The target is a RelE/StbE family toxin, the mRNA interferase of a type II toxin-antitoxin system, from an Acidobacteriota bacterium. The site is a largely helical surface beside a short stretch of strand, mixing hydrophobic and charged side chains.

Target sequence: MEVRWLKRALANLEAEAEYISRDSHAAAQRVVLAIERAVQLLASHPAMGRPGRIEGTRELVVMRTPYIIPYRVREDKVEVLRVFHTEVAAKSVRQNEK

Starting antibody Fv: VH: QVQLQESGPGLVKPSETLSLTCTVSGFPVLPLFLHWVRQAPGKGLEWLGVIRLANSKYYNTPFTSRLTISVDTSKNQFSLKLSSVTAADTAVYYCARTFNFAFDHWGQGTLVTVSS VL: EIVLTQSPDFQSVTPKEKVTITCRASQSVDDELHWYQQKPDQSPKLLIKHASTLQSGIPSRFSGSGSGTDFTLTINSLEAEDAATYYCQQSDSELLTFGQGTKLEIK

This is the structural model for those sequences.
């Protein structure tokens, strides 16, 4: 099954990599690779995440990190929607309220 | 600060394999961010590919059978191999980084000439 | 494949005048279009990202506009140092493409 990263998910990943890299290149590399490995498992196991907050979505918890990966299965593709740090997910709710 | 530097032979014989290395500093070598782009003399820019992810095809279509992009995380380097080269592969080769999908950092480029 | 067609291919321009370069995409790329400047024997340099956002360190005489299929790079009050080749690039597709380039020369 193909894994497709939506633009916002890639932007989330880039922002985390830049932020972590300011202090540690090795830490940035470990986090990005952990997220990529977890997302690649969805190619073979698209239902391994838990049901998401939005209907038709699922969430993958990236073990040993504070990251959650909302995704959905469309046709024969897994679409990665976001890369959320648990604290960013809480801020997202407040931003929607303005 | 992010810096990229291409290195490799400037001359390659037809039918052989072109091999280049990009050394990256100020940013870790990571999938999805680091690309190869080339420019034939007097011509425009041509995207070749990005560091490959498993089960994903991130090479430009004409190159899918000849191109390999690989990484060496211990040296913070990534590499390009282009097999079965012809004179049409003569170009300046750039490695480049995207941020928010725009190429915000480029190496200085290295000319590779394919000639007998 | 998304084809980007720039106009014009070449333009000879007078300093201090306004210059407009267009880029047309074969299908919608939303705002995922970026502009680069390349001087002879130099690497490309990012000018404008996401159609209209000026890259840090780029003079304010450069601006970009458009969305979907039609995009414009504008240089207000051209400087001699702006003589270069300009490229648009889209990132809406996984297959990244560049326009064929627009060469500006000073009269």
């Amino acid at each position: 099954m193909e894994v497709r990263w939506l633009k916002r998910a890639l932007a989330n990943l880039e922002a985390e990599a830049e932020y972590i890299s300011r202090d540690s290149h090795a830490a940035a590399q470990r986090v990005v690779l952990a997220i990529e490995r977890a997302v690649q498992l969805l190619a073979s196991h698209p239902a391994m995440g838990r049901p998401g907050r939005i209907e038709g979505t699922r969430e993958l918890v990236v073990m040993r990190t504070p990251y959650i990966i909302p995704y959905r299965v469309r046709e024969d593709k897994v679409e990665v929607l976001r890369v959320f740090h648990t604290e960013v997910a809480a801020k997202s709710v407040r931003q929607n309220e303005k | 600060q992010v810096q990229l530097q291409e290195s490799g032979p400037g001359l390659v014989k037809p039918s052989e394999t072109l091999s280049l290395t990009c050394t990256v500093s100020g940013f870790p070598v990571l999938p999805l961010f680091l690309h190869w782009v080339r420019q034939a003399p007097g011509k425009g820019l041509e995207w070749l590919g990005v560091i490959r992810l498993a089960n994903s095809k991130y090479y430009n279509t004409p190159f899918t059978s000849r191109l390999t992009i690989s990484v060496d995380t211990s040296k913070n380097q990534f590499s390009l191999k282009l097999s079965s080269v012809t004179a049409a592969d003569t170009a300046v080769y750039y490695c480049a980084r995207t941020f928010n999908f725009a190429f915000d950092h480029w190496g200085q480029g290295t000319l590779v000439t394919v000639s007998s | 494949e998304i084809v980007l067609t720039q106009s014009p291919d070449f333009q000879s321009v007078t300093p201090k005048e306004k210059v407009t370069i267009t880029c047309r995409a074969s299908q919608s790329v939303d705002d995922e279009l970026h502009w680069y400047q390349q001087k002879p024997d130099q690497s490309p340099k990012l000018l404008i990202k996401h159609a209209s956002t000026l890259q840090s360190g780029i003079p304010s005489r450069f601006s970009g506009s458009g969305s979907g299929t039609d995009f414009t790079l504008t240089i207000n009050s051209l400087e001699a140092e702006d003589a270069a080749t300009y490229y648009c690039q889209q990132s809406d597709s996984e297959l990244l493409t560049f326009g064929q380039g627009t060469k500006l020369e000073i009269k």

Every structure here, like every gain, loss or neutral effect, is a computational estimate rather than a measurement. Binder residues carry H: or L: for the heavy or light chain, and target residues have no prefix. Numbering is sequential along each chain, not by an antibody scheme.

## Step 1: H:Pro31 and H:Leu53

H:Pro31 to Leu changes a CDR-H1 residue lying against Leu33 and Glu36, and H:Leu53 to Val shortens a CDR-H2 contact with Glu36. Following these replacements, predicted binding is greatly enhanced, making this the current lead. The pose shifts: H:Leu31 nestles among Ala17, Ala28, Gln29 and Val32, while H:Val53 meets Leu13. Better hydrophobic burial probably helps, though neither replacement is tested alone.

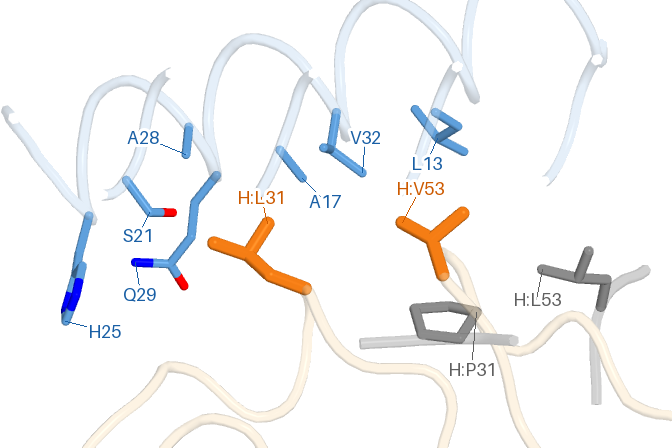
H:Pro31 to Leu and H:Leu53 to Val in the new pose, with old side chains gray, new ones orange, and target residues including Leu13, Ala17 and Val32 blue. Each close-up shows one of several predicted models, with close polar atoms joined by dashes; only those that persist from model to model count as bonds in the text.

## Step 2: H:Phe33 and H:Asn100

H:Phe33 to Leu removes a CDR-H1 ring resting on Leu10 and Glu14. H:Asn100 to Lys changes a CDR-H3 residue whose backbone hydrogen-bonds to Glu14. The variant's modelled grip is looser than before, so it is dropped. The backbone bond survives, but H:Leu33 hardly reaches Glu14, perhaps giving up packing with nothing in return.

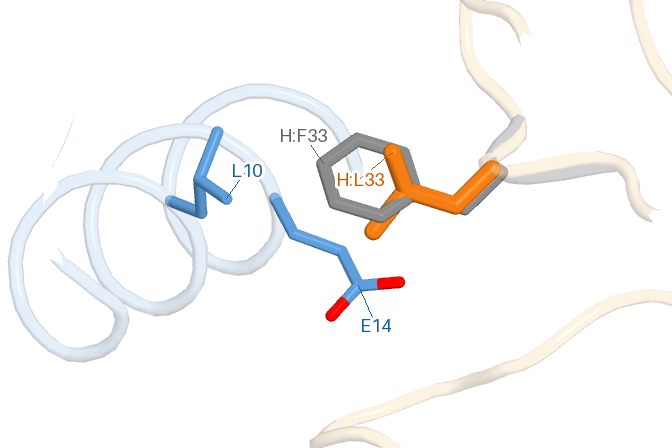
H:Phe33 to Leu beside Leu10 and Glu14.

## Step 3: H:Leu31 and H:Phe101

H:Leu31 to Tyr enlarges the side chain among Ala17, Ala28, Gln29 and Val32, while H:Phe101 to Ile removes a CDR-H3 ring from Lys7 and Ala11. Bottom line: much poorer predicted binding, and the current lead stays. The binder cannot be placed reliably, so there are no contacts to explain why.

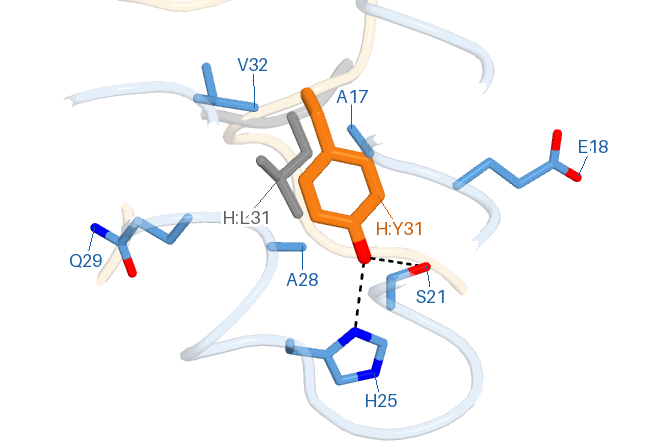
H:Leu31 to Tyr with Ala17, Ala28, Gln29 and Val32.

## Step 4: L:Asp92

L:Asp92 to Leu removes a CDR-L3 charge that only grazes Lys7. The likely effect is that binding gets neither stronger nor weaker, and aspartate stays. Leucine also just brushes Lys7, suggesting a peripheral side chain.

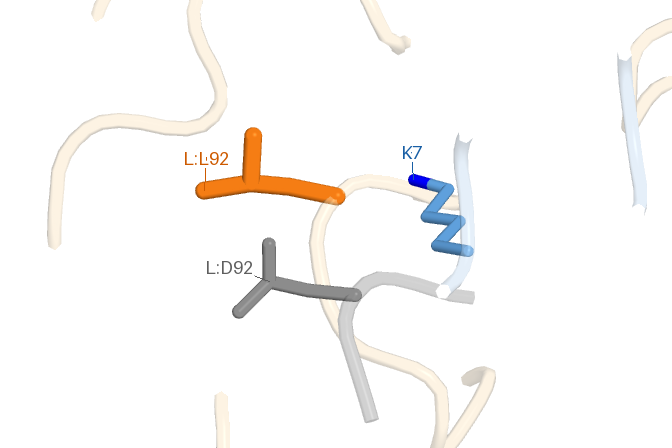
L:Asp92 to Leu near Lys7.

## Step 5: H:Phe27 and H:Phe99

H:Phe27 to Gln takes a CDR-H1 ring off Ser21 and His25, and H:Phe99 to Asn takes a CDR-H3 ring off Glu14 and Glu18. Following this pair, computed binding is sharply reduced, and neither is kept. Both polar replacements make only glancing contact, and nearby packing on Ala17 and Leu33 disappears. Lost surface coverage is the likely cost.

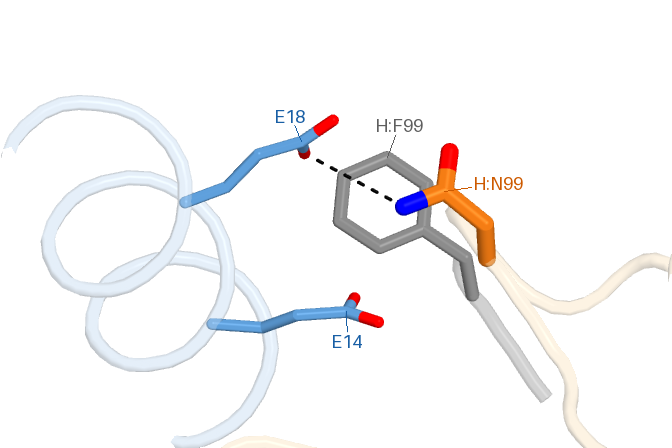
H:Phe99 to Asn beside Glu14 and Glu18.

## Step 6: H:Gly26 and H:Asn100

H:Gly26 to Val adds bulk where CDR-H1 skims His25, and H:Asn100 to Ser shortens the residue bonded to Glu14. The predicted grip is no tighter or looser than before, so the current lead stands. H:Val26 gains a backbone hydrogen bond to His25, while H:Leu30 leaves Leu33. H:Ser100 keeps the Glu14 bond, as suits an interaction made through the backbone.

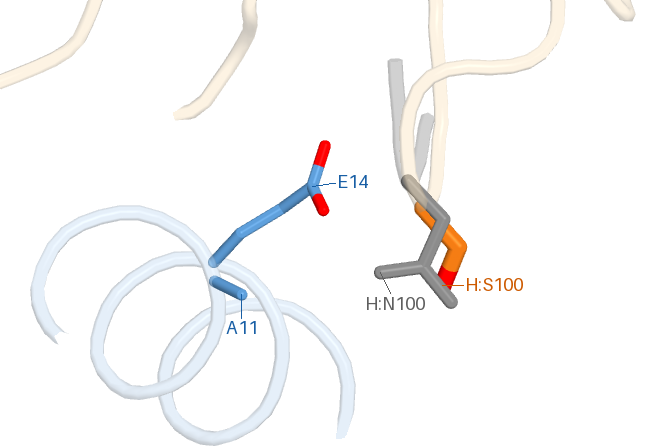
H:Asn100 to Ser near Ala11 and Glu14.

## Step 7: H:Phe33 and L:Asp92

H:Phe33 to Thr replaces the ring on Leu10 and Glu14, and L:Asp92 to Glu lengthens the acid at the fringe of Lys7. Bottom line: predicted binding is essentially unaffected, and neither carries forward. L:Glu92 remains marginal. H:Thr33 hydrogen-bonds to Glu14, which may repay the lost packing.

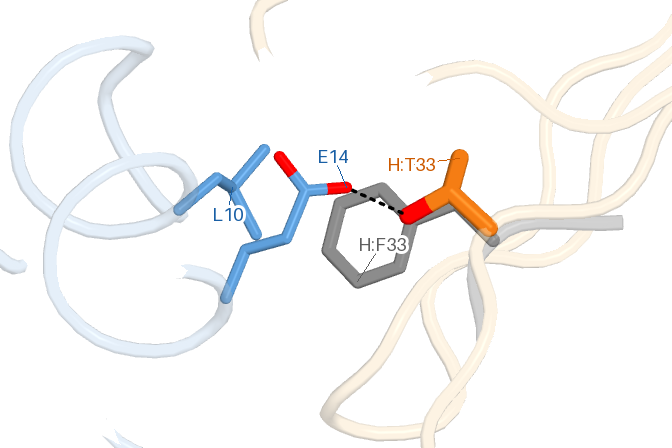
H:Phe33 to Thr beside Leu10 and Glu14.

## Step 8: H:Leu30 and H:Thr98

H:Leu30 to Gln puts an amide where CDR-H1 leans on Gln29 and Leu33. H:Thr98 to Tyr enlarges a CDR-H3 residue that scarcely meets Glu14. The likely effect is that binding gets much weaker, so both are discarded. H:Gln30 retains only Gln29, and H:Tyr98 adds little contact. The pose shifts, gaining contacts with Arg4, Trp5 and Glu36 but separating H:Leu31 from Ala17, and this seating may fit less well.

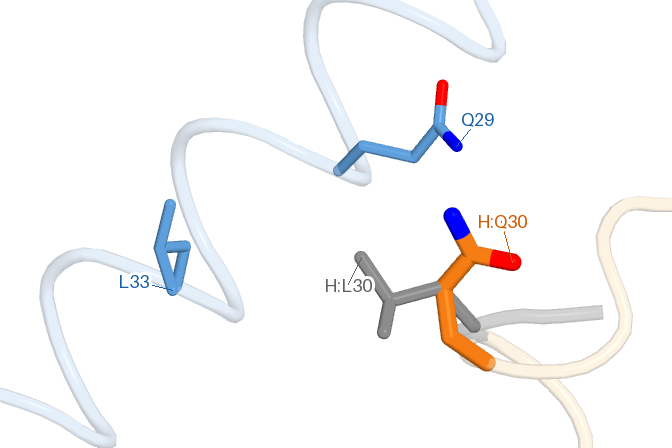
H:Leu30 to Gln beside Gln29 and Leu33.

## Step 9: H:Phe33

H:Phe33 to Lys puts a positive charge where the ring covers Leu10 and Glu14. Following this replacement, modelled binding is greatly reduced, and phenylalanine stays. H:Lys33 and H:Arg52 both form salt bridges with Glu14, but H:Phe99 loses its packing there and H:Leu31 leaves Ala17. The ion pairs probably cannot repay disturbed packing and the cost of stripping water from charges.

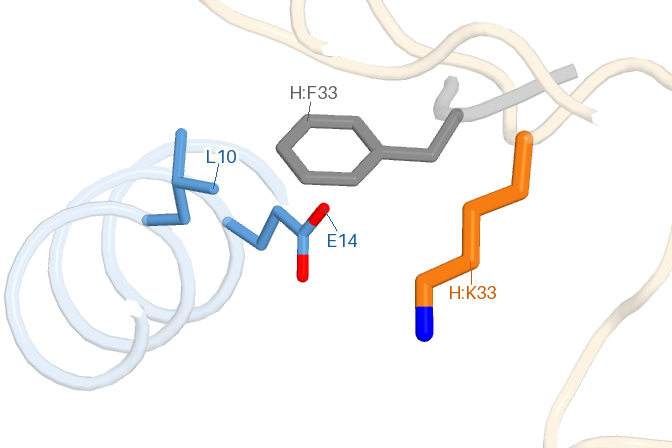
H:Phe33 to Lys beside Leu10 and Glu14.

## Step 10: H:Leu30 and H:Val53

H:Leu30 to Ser trims the side chain against Gln29 and Leu33, while H:Val53 to Leu restores the starting residue at a position now touching Leu13. The predicted grip is tighter than before, and this becomes the current lead. H:Ser30 hydrogen-bonds to Gln29, and H:Leu53 spans Leu13 and Val32. The polar bond, the longer hydrophobic reach or both could be responsible.

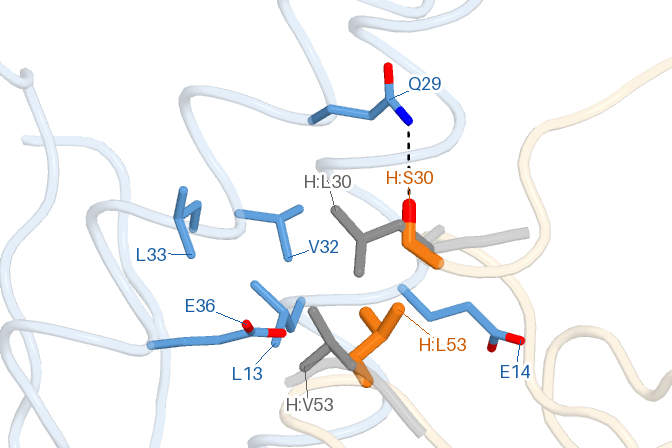
H:Val53 to Leu and H:Leu30 to Ser with Leu13, Gln29 and Val32.

## Step 11: H:Ser30 and H:Phe99

H:Ser30 to Phe removes the hydroxyl bonded to Gln29, and H:Phe99 to Glu replaces the ring over Glu14 and Glu18. Bottom line: far poorer computed binding, so the pair is rejected. H:Phe30 covers Gln29, Val32 and Leu33, but H:Glu99 sits close to Glu18. Repulsion between the acids plausibly adds to the loss of the ring.

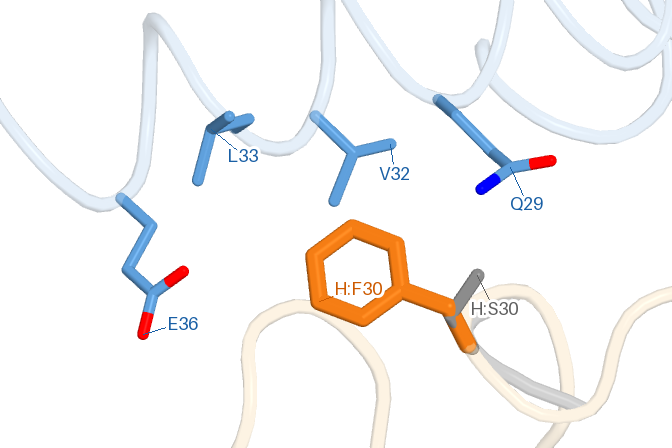
H:Ser30 to Phe beside Gln29, Val32 and Leu33.

## Step 12: H:Arg52 and H:Phe99

H:Arg52 to Ser shortens a CDR-H2 residue resting on Leu10, and H:Phe99 to Pro changes the cover over Glu14 and Glu18. Binding is expected to get much weaker, leaving the current lead in place. H:Ser52 still meets Leu10, but H:Pro99 merely grazes Glu14, H:Phe101 leaves Ala11, and H:Ala54 leaves Glu36. Proline may reshape CDR-H3 as well as offering less surface.

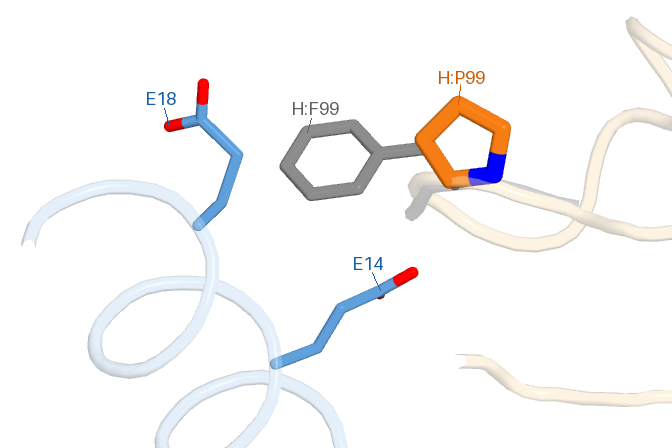
H:Phe99 to Pro near Glu14 and Glu18.

## Step 13: H:Phe27 and L:Glu32

H:Phe27 to Gly deletes the side chain on Ser21 and His25, and L:Glu32 to Arg reverses a CDR-L1 charge paired with Lys7. Following both, predicted binding is about unaltered, and neither is adopted. H:Gly27 only brushes His25, and L:Arg32 lies near the like-charged Arg8. Gains elsewhere may compensate, including a salt bridge from H:Arg97 to Glu18 and a backbone hydrogen bond from L:Asp92 to Lys7.

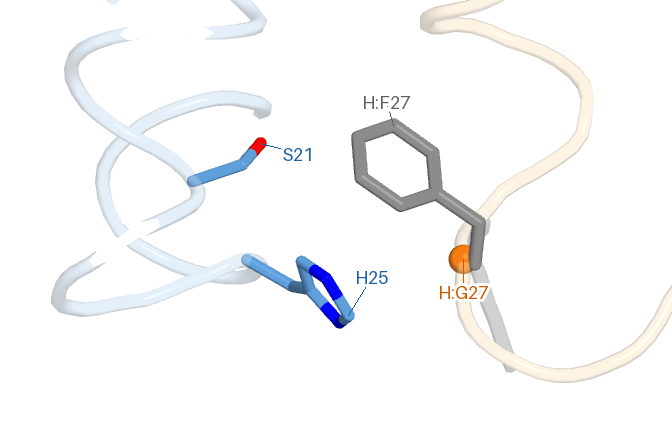
H:Phe27 to Gly near Ser21 and His25.

## Step 14: H:Ser56

H:Ser56 to Ile changes a CDR-H2 residue with no lasting target contact. The variant's modelled grip is tighter than before, making it the current lead. Isoleucine reaches Trp5 and Leu10, while H:Asn55 takes over hydrogen bonding to Glu36 from H:Ala54. This lone replacement earns the credit, probably by burying more hydrophobic surface.

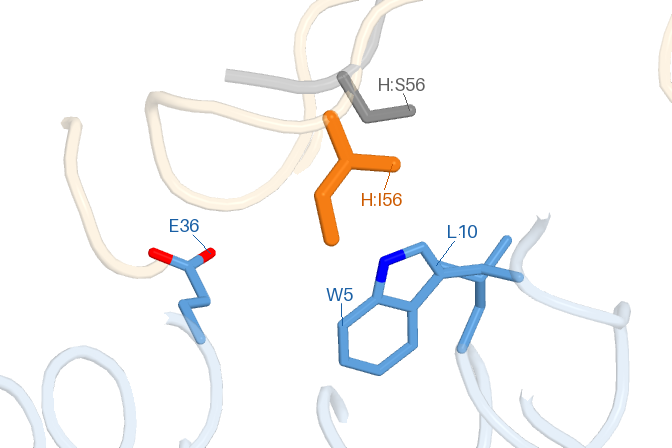
H:Ser56 to Ile with Trp5, Leu10 and Glu36.

## Step 15: H:Leu53 and L:Glu32

H:Leu53 to His puts a polar ring where leucine spans Leu13 and Val32, and L:Glu32 to Arg removes the salt bridge partner of Lys7. Bottom line: much poorer predicted binding, and both are dropped. H:His53 meets Trp5 and hydrogen-bonds to Glu36 but leaves Val32, while H:Ile56 loses Trp5 and Leu10. L:Arg32 lies against Lys7. Since that arginine is tolerated in step 13, albeit in different company, histidine is the likelier cause.

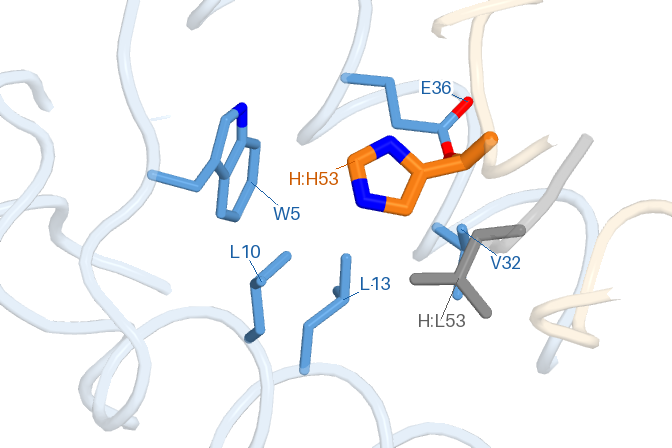
H:Leu53 to His among Trp5, Leu13, Val32 and Glu36.

## Step 16: H:Leu53 and H:Asn55

H:Leu53 to Val shortens the contact with Leu13 and Val32, and H:Asn55 to Lys replaces the CDR-H2 amide bonded to Glu36. The likely effect is that binding gets far weaker, so the current lead holds. H:Val53 reaches only Leu13, H:Lys55 finds no stable partner, and H:Ile56 slips off Leu10. Thinner packing across the loop probably contributes.

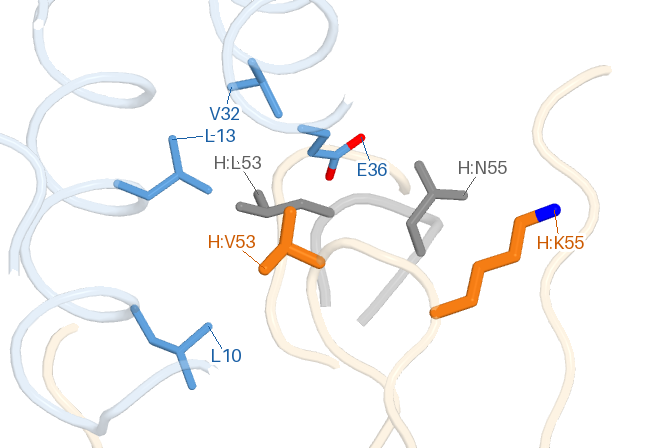
H:Leu53 to Val and H:Asn55 to Lys with Leu13, Val32 and Glu36.

## Step 17: H:Leu31

H:Leu31 to Tyr, this time alone, changes the residue against Ala28, Gln29 and Val32. Following it, computed binding is greatly reduced, and leucine stays. Tyrosine touches Ala17, Ala28 and Val32 but loses Gln29. That exchange hardly explains so large a drop, though the hollow may suit neither its bulk nor its hydroxyl.

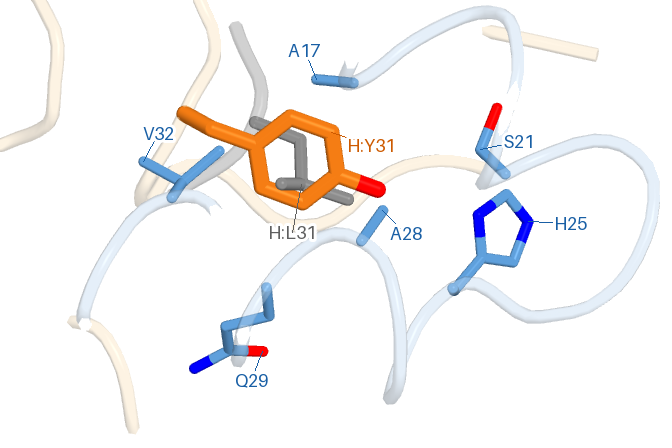
H:Leu31 to Tyr among Ala17, Ala28, Gln29 and Val32.

## Step 18: H:Phe27 and H:Phe33

H:Phe27 to Tyr adds a hydroxyl to the ring on Ser21 and His25, and H:Phe33 to Thr replaces the ring on Leu10 and Glu14. The predicted grip is tighter than before, and both are kept. H:Tyr27 hydrogen-bonds to Ser21 and H:Thr33 to Glu14, although H:Asn55 loses its bond to Glu36. The neutral result with threonine in step 7 hints that tyrosine matters, but no variant isolates it.

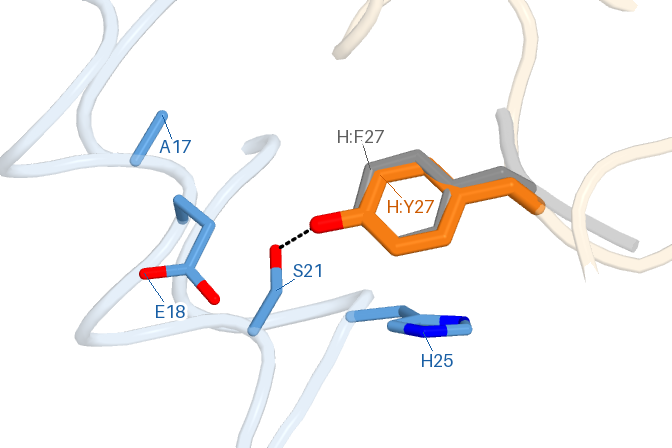
H:Phe27 to Tyr near Ser21 and His25.

## What the predictions favor

The step 18 design is the best overall, with a confidently modelled interface and far better predicted binding than the start. It carries H:Phe27 to Tyr, H:Leu30 to Ser, H:Pro31 to Leu, H:Phe33 to Thr and H:Ser56 to Ile.

Final sequence: VH: QVQLQESGPGLVKPSETLSLTCTVSGYPVSLLTLHWVRQAPGKGLEWLGVIRLANIKYYNTPFTSRLTISVDTSKNQFSLKLSSVTAADTAVYYCARTFNFAFDHWGQGTLVTVSS VL: EIVLTQSPDFQSVTPKEKVTITCRASQSVDDELHWYQQKPDQSPKLLIKHASTLQSGIPSRFSGSGSGTDFTLTINSLEAEDAATYYCQQSDSELLTFGQGTKLEIK

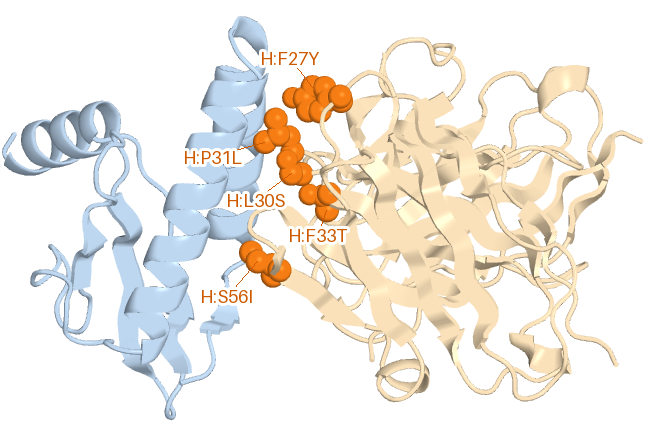
The final complex, with the target pale blue, the binder pale orange, and side chains that differ from the start as orange spheres.

The predictions favor well-sized aliphatic side chains on the hydrophobic patches: H:Leu31 against Ala28 and Val32, H:Leu53 across Leu13 and Val32, and H:Ile56 on Trp5. They also favor keeping the H:Phe99 ring over Glu14 and Glu18. Every variant lacking it fares far worse, although each carries another replacement too.

Around this core, they favor neutral hydroxyl groups, with H:Tyr27 bonding to Ser21, H:Ser30 to Gln29 and H:Thr33 to Glu14. H:Asn100 holds Glu14 through its backbone, H:Phe101 covers Lys7 and Ala11, and L:Glu32 and L:Glu94 pair with Lys7 and Arg4, respectively. The light chain edge looks more forgiving, particularly at L:Asp92.

The predictions argue against tyrosine at H:31, lysine at H:33 and, less certainly, histidine at H:53 or an acid at H:99. On this surface, a new salt bridge or hydrogen bond is not expected to pay if it disrupts the neighboring hydrophobic packing.